Researcher: The binder covers a surface of strands and loops, with exposed tryptophans beside a group of lysines and arginines. It belongs to a bacterial target, the hypervirulence associated protein TUDOR domain-containing protein.

Target sequence: MAKTFSKGDDVKWNWGNGQAEATVKEVHTERVERQIDGKTKTRNGSEDNPAYVLEQSDGQTVLKLHSELMPDD

Starting minibinder, 91 residues: DVTVTIKTYEDKDGDTVTVITIEFDEDDDEVIIERILAILAAIGVPESAQLNAGNTADEGKNFVMDADGRTFTLIWDDKKNSLTIIVRRRR

Folding the sequences together gives this model.
């Protein structure tokens, strides 16, 4: 259940009337910063709750913590 | 710091409207999301609206949804670091 996702894994989270989906590109157990849509976005990853850099099918980057995600299988 | 304003009024059509505004000084994204979820849960906002409010703030994408016989309009203002939730209940 608490397995860390790996690069290439598909993940999802609840959003809108359904779920948003993405693929894991990076795994970080420390603070991650990325520029997304002209804004600096952050997540503070840890070993117990890693931060992921995700990519959606349209190329959009999303940052999420492990606790915000579900496996998309 | 977090500033929460809640105002309720009846509009011209007789609908009950509650406007919740949450303004943040903190610019850490996960703190903002955590605070939104906690505040909305304490107010009694349905869980689906809590999650979408957090996503609205995180992604800066406004959203409108229906839950529990109410309409929730979710608005994020990047300049003010504020989330506005407009809850409309038809009489």

Modeller: Nothing here is measured; every structure and every effect on binding is a model's prediction. Each variant is built on the best design so far, the incumbent, and compared with it.

Researcher: What affinity change is expected from Ala57Leu, in the binder's second helix?

Modeller: A large decrease. Ala57 only grazes the target's Lys41, and with leucine the binder cannot be placed reliably. There may be too little room for the larger side chain.

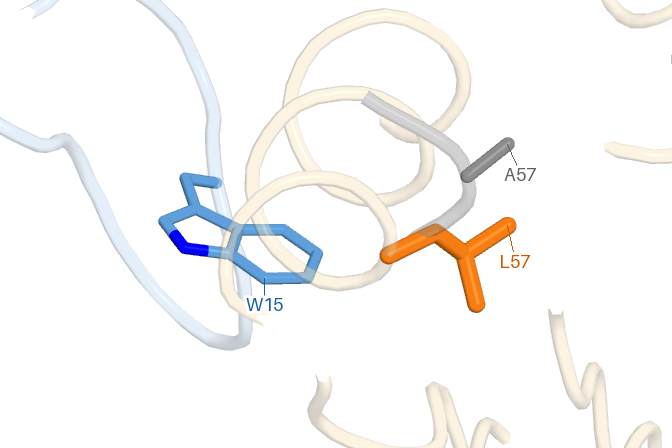
Ala57Leu laid onto the earlier design's pose, with the old side chain gray, the new one orange and target Trp15 blue. In every panel, a dashed line is a polar contact in that particular model; the text counts only contacts that most of the models share.

Researcher: Is Asp29Tyr, in the first helix, likely to make the binder stickier?

Modeller: No, likely less sticky. Asp29 lies against target Lys41, forms a salt bridge with it and hydrogen-bonds to the backbone of Thr42. Tyrosine has no charge to offer the lysine, and the variant's binding mode is uncertain.

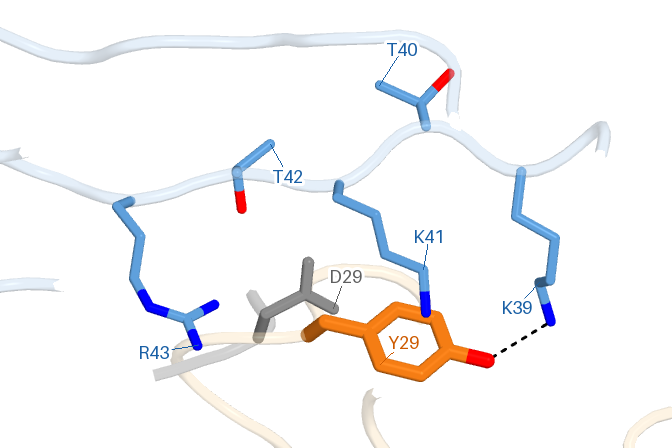
Asp29Tyr beside target residues Lys39 through Arg43.

Researcher: Is Asp29Glu likely to strengthen binding?

Modeller: No, it probably weakens it greatly, and no dependable complex emerges. Since the charge is preserved, aspartate's shorter reach may be what suits target Lys41 and Thr42.

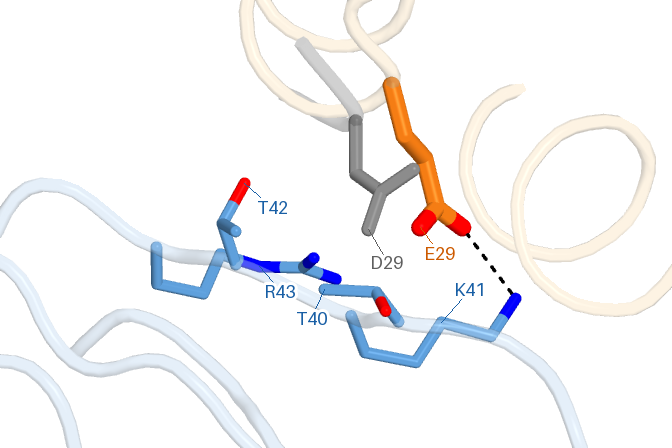
Asp29Glu beside target residues Thr40 through Arg43.

Researcher: Is the loop variant Asp78Asn predicted to bind more tightly or more loosely than the incumbent?

Modeller: More loosely. Asp78 rests against target Lys39 in a salt bridge. Asparagine is similar in shape but neutral, which suggests the charge matters, although the variant has no trustworthy pose.

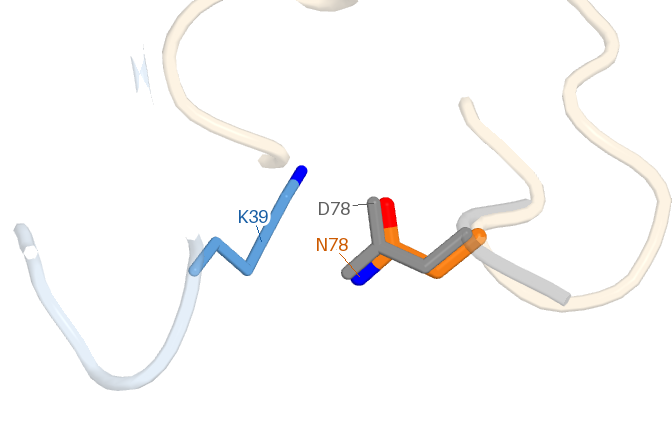
Asp78Asn laid onto the earlier design's pose, near target Lys39.

Researcher: Does Glu59Lys, in the second helix, compromise predicted recognition of the target?

Modeller: Yes, severely. Glu59 only brushes target Trp13 and Trp15, and the variant's placement is unresolved, so the contacts don't explain it. A positive charge may be unwelcome near this basic surface.

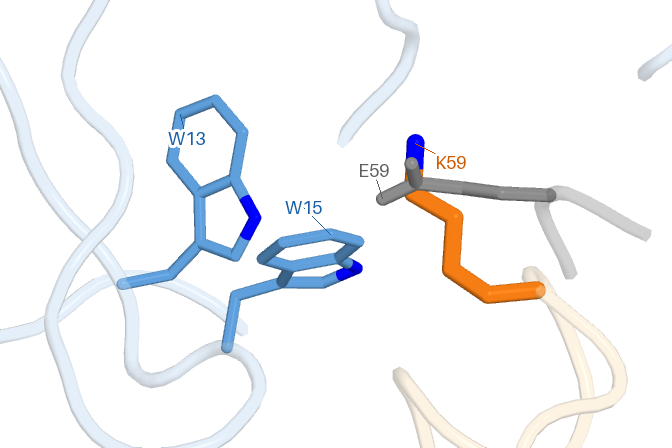
Glu59Lys with target Trp13 and Trp15.

Researcher: Is Asp28Glu, in the loop before the first helix, modelled as a stronger binder or a weaker one?

Modeller: A stronger binder, and it becomes the incumbent. Asp28 hydrogen-bonds to target Asn44. Glutamate instead hydrogen-bonds to Thr42 and forms a salt bridge with Arg31, plausibly because its extra methylene brings the charge within reach.

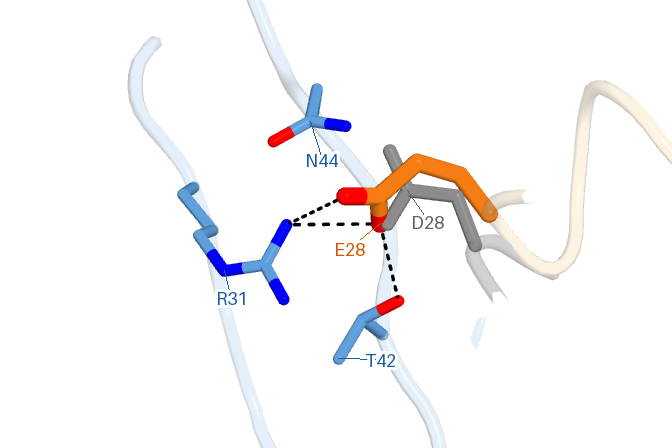
Asp28Glu with target Arg31, Thr42 and Asn44.

Researcher: With Glu28 in place, how is Glu30Thr, in the first helix, expected to change affinity?

Modeller: It should fall sharply. Glu30 lies along target Arg43, Asn44 and Leu65, hydrogen-bonding to both the backbone and side chain of Asn44. Short, branched threonine probably cannot span that site, and no clear pose results.

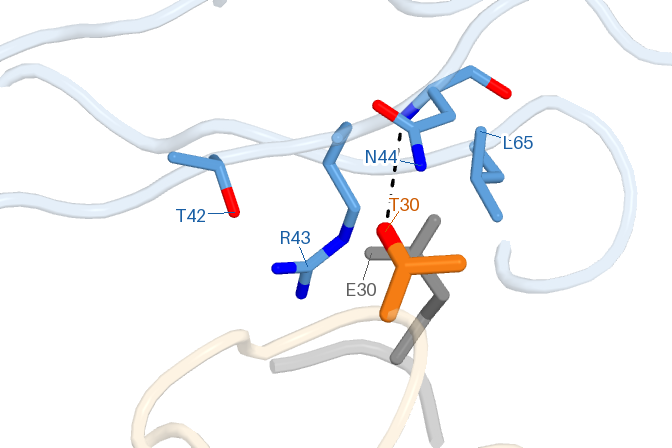
Glu30Thr with target Thr42, Arg43, Asn44 and Leu65.

Researcher: Is Glu30Asp likely to make the binder stickier?

Modeller: No, likely less sticky. Aspartate still touches target Arg43 and bonds to the Asn44 side chain, but loses Leu65 and the bond to Asn44's backbone. Binder Asp29 gains a backbone hydrogen bond to target Thr42, apparently too little to offset the lost reach.

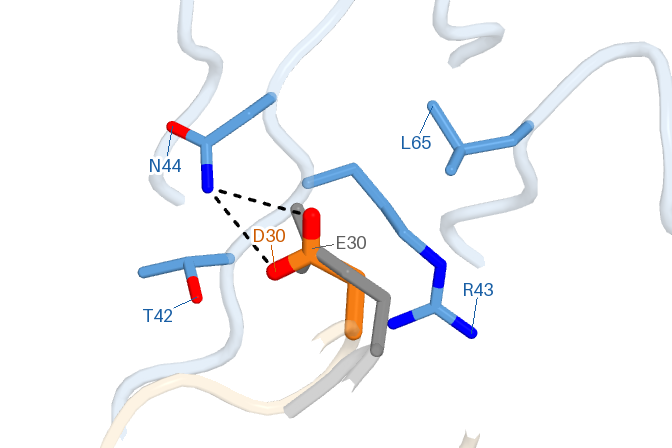
Glu30Asp with target Thr42, Arg43, Asn44 and Leu65.

Researcher: Is Glu59Met likely to strengthen binding?

Modeller: No, it probably weakens it. In this incumbent, Glu59 hydrogen-bonds to target Trp15, whereas methionine simply leans on it. Binder Leu51 and Lys61 gain contacts, but binder Asn52 loses Trp15 and Asn55 loses its hydrogen bond to target Lys64. The added packing seems a poor exchange.

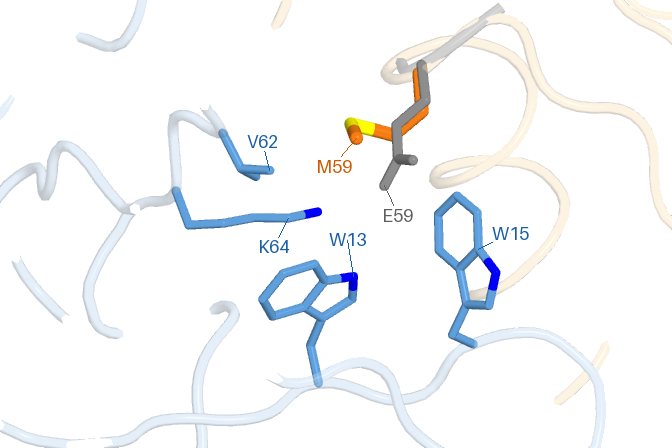
Glu59Met with target Trp13, Trp15, Val62 and Lys64.

Researcher: Should Asp58Glu, in the second helix, give a tighter or a looser binder?

Modeller: Far looser, by prediction. Asp58 forms salt bridges with target Lys41, Arg43 and Lys64, and its backbone hydrogen-bonds to Lys41, though the target's like-charged Glu68 is close. Glutamate leaves the docking uncertain, perhaps because it pushes the charge out of position in that cluster.

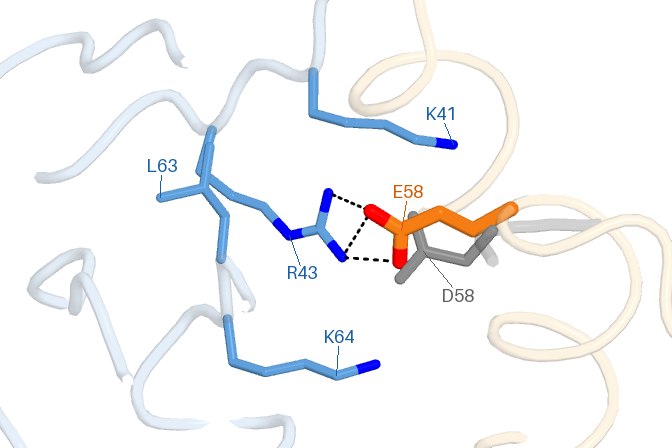
Asp58Glu with target Lys41, Arg43, Leu63 and Lys64.

Researcher: Is Asn52Ile, in the same helix, expected to compromise recognition?

Modeller: Yes, badly. Asn52 sits against target Trp15 and Gly16 and hydrogen-bonds to the Gly16 backbone. Isoleucine's side chain cannot make that bond, and the model finds no convincing arrangement.

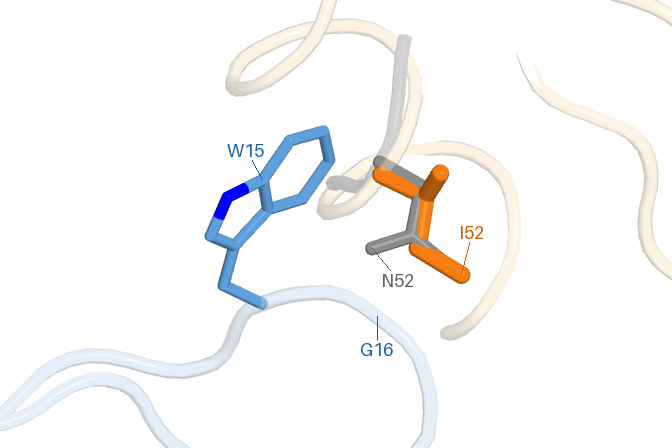
Asn52Ile laid onto the earlier design's pose, near target Trp15 and Gly16.

Researcher: Which better describes the prediction for Asn52Leu, stronger or weaker?

Modeller: Much weaker, again without a reliable pose. Moving the branch point doesn't help, so the target's Gly16 backbone probably needs a polar partner, despite the neighbouring tryptophan.

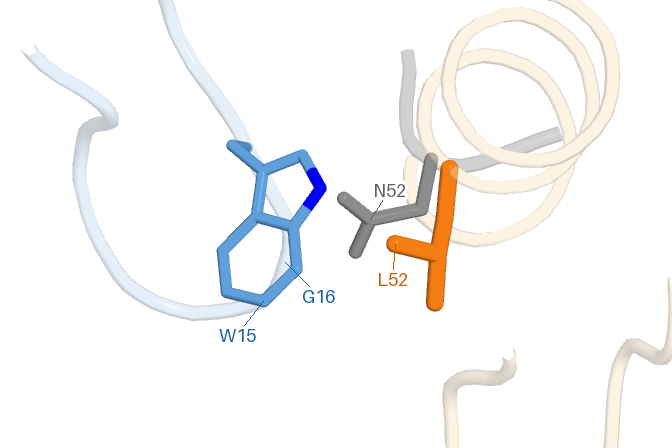
Asn52Leu with target Trp15 and Gly16.

Researcher: What is the expected affinity change for Phe63Gln, in the binder's third strand?

Modeller: A large increase, so Gln63 joins Glu28 in the incumbent. Phenylalanine merely rests on target Gly16, while glutamine hydrogen-bonds to that backbone and lies against Trp15. Nearby, binder Leu51 meets target Asn14, binder Asn52 trades packing against Gly16 for a bond to Trp15's backbone, and binder Glu59 moves its hydrogen bond from Trp15 to Trp13. The gain may reflect this whole readjustment.

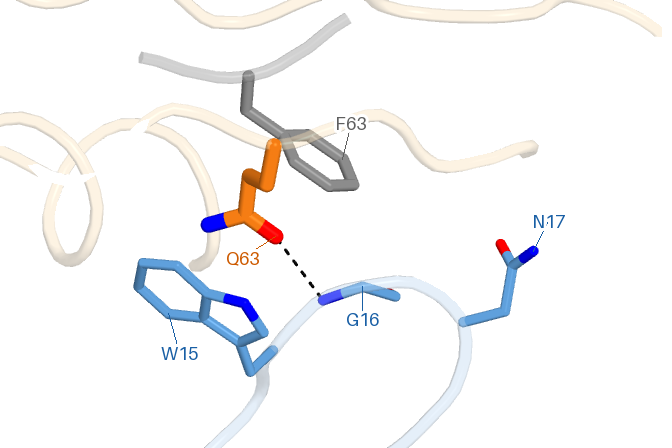
Phe63Gln with target Trp15, Gly16 and Asn17.

Researcher: Is Asp58Gln likely to make this new incumbent stickier?

Modeller: No, likely far less sticky. Glutamine keeps the backbone bond to target Lys41, touches Arg43 and hydrogen-bonds to Lys64 and the Leu63 backbone. But the position's salt bridges vanish, as does binder Asp29's bridge to Lys41. Together with Asp58Glu, this suggests that both charge and short length matter.

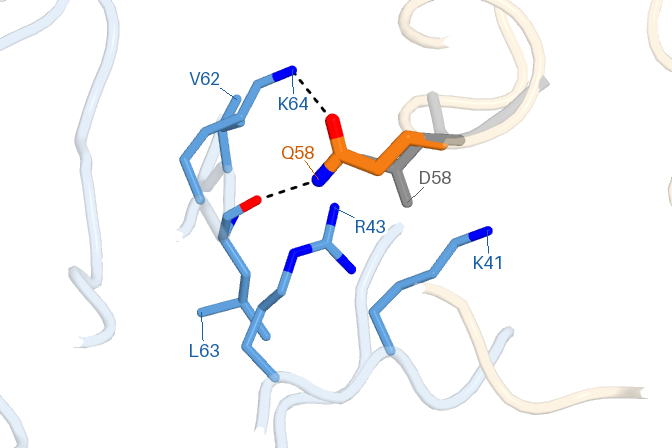
Asp58Gln with target Lys41, Arg43, Leu63 and Lys64.

Researcher: Is Thr56Ile, in the second helix, likely to strengthen binding?

Modeller: No, it probably weakens it greatly. Thr56 makes only glancing contact with target Trp15, and the variant cannot be positioned with confidence. The contacts leave this loss unexplained.

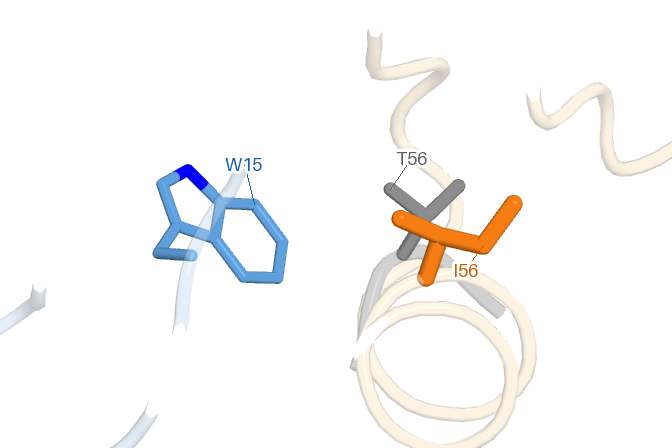
Thr56Ile with target Trp15.

Researcher: Relative to the incumbent, is Asn52Asp computed to bind more tightly or more loosely?

Modeller: Far more loosely. Aspartate keeps the contact with target Trp15 and the bond to Gly16, but loses Asn14 and the bond to Trp15's backbone. Binder Glu30 and Leu51 also lose contacts. Asparagine's amide can donate hydrogen bonds, which may be what aspartate, leucine and isoleucine all lack here.

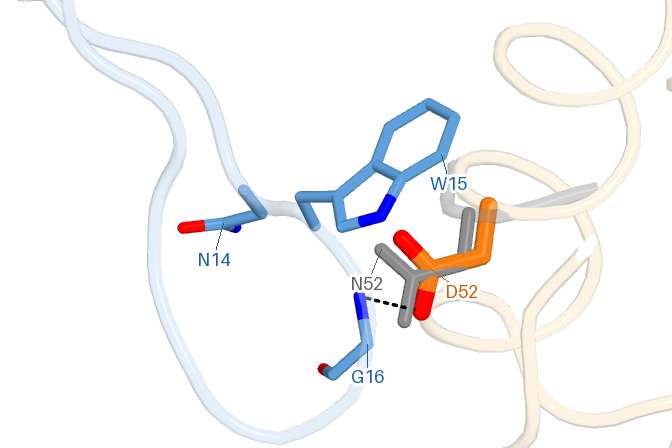
Asn52Asp with target Asn14, Trp15 and Gly16.

Researcher: Does Glu30Asp compromise modelled recognition now that the binder carries Gln63?

Modeller: Yes, it does. This time aspartate keeps the hydrogen bonds to target Asn44, but no longer nestles against Asn44 or Leu65. Binder Asn52 loses its bond to target Trp15, and binder Glu59 its salt bridge to Lys64. Bonding to Asn44 alone seems insufficient.

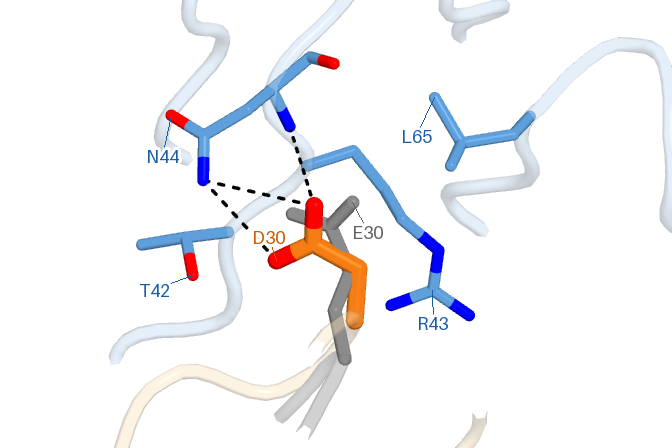
Glu30Asp beside target Thr42, Arg43, Asn44 and Leu65.

Researcher: What affinity change is expected from Glu30His?

Modeller: A large decrease. Histidine touches target Thr42 and Arg43 but gives up Asn44 and Leu65. Binder Asp29 gains a hydrogen bond to Thr42 and a salt bridge to Arg43, while binder Leu51, Asn52 and Glu59 lose contacts. The ring probably cannot follow glutamate's path.

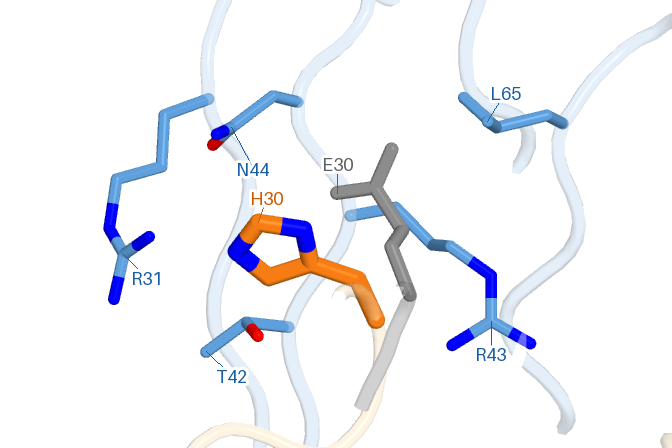
Glu30His with target Arg31, Thr42, Arg43, Asn44 and Leu65.

Researcher: Is Glu30Ile likely to make the binder stickier?

Modeller: No, likely far less sticky. Of glutamate's target partners, isoleucine keeps only Arg43. Binder Asp29 makes the same gains as with histidine, and Leu51 and Asn52 again lose contacts. The position appears to need both length and a polar tip.

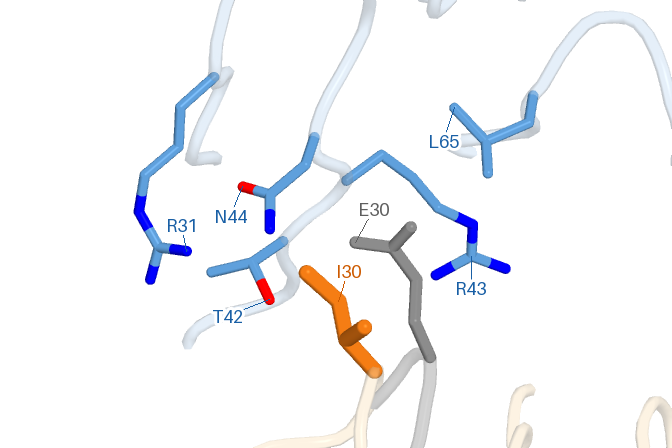
Glu30Ile with target Arg31, Thr42, Arg43, Asn44 and Leu65.

Researcher: Which design comes out best overall?

Modeller: The one carrying the mutations Asp28Glu and Phe63Gln. It is predicted to bind far better than the start, with a confidently modelled interface.

Final sequence: DVTVTIKTYEDKDGDTVTVITIEFDEDEDEVIIERILAILAAIGVPESAQLNAGNTADEGKNQVMDADGRTFTLIWDDKKNSLTIIVRRRR

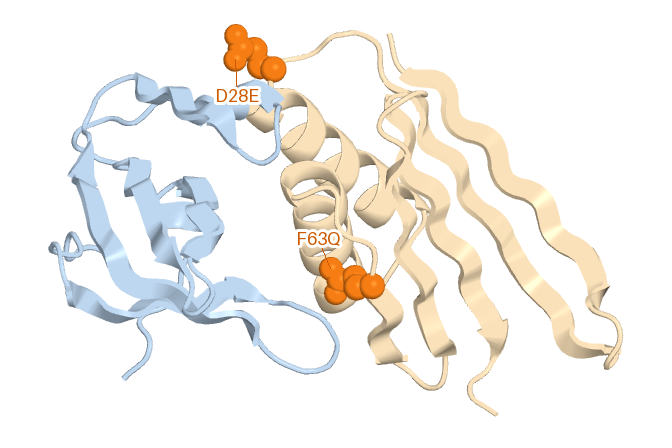
The final complex, with the target pale blue, the binder pale orange and the Glu28 and Gln63 side chains as orange spheres.

Researcher: What does this target want from a binder?

Modeller: At its basic patch, the predictions favor acids of particular lengths. Short aspartates suit binder position 58, among target Lys41, Arg43 and Lys64, and position 29, against Lys41. Longer glutamates suit position 28, reaching target Arg31, and position 30, spanning Arg43, Asn44 and Leu65. Position 78 does better with a negative charge facing target Lys39.

Around the target's Trp15 and Gly16, they favor amides that lie against the tryptophan and hydrogen-bond to the nearby backbone, as binder Asn52, Asn55 and Gln63 do. They also favor keeping binder Thr56, Ala57 and Glu59, even though these hardly touch the target at the start. They argue against neutralizing the interface acids, reversing the charge at 59, putting an acid at 52, or adding hydrophobic bulk along this face of the second helix.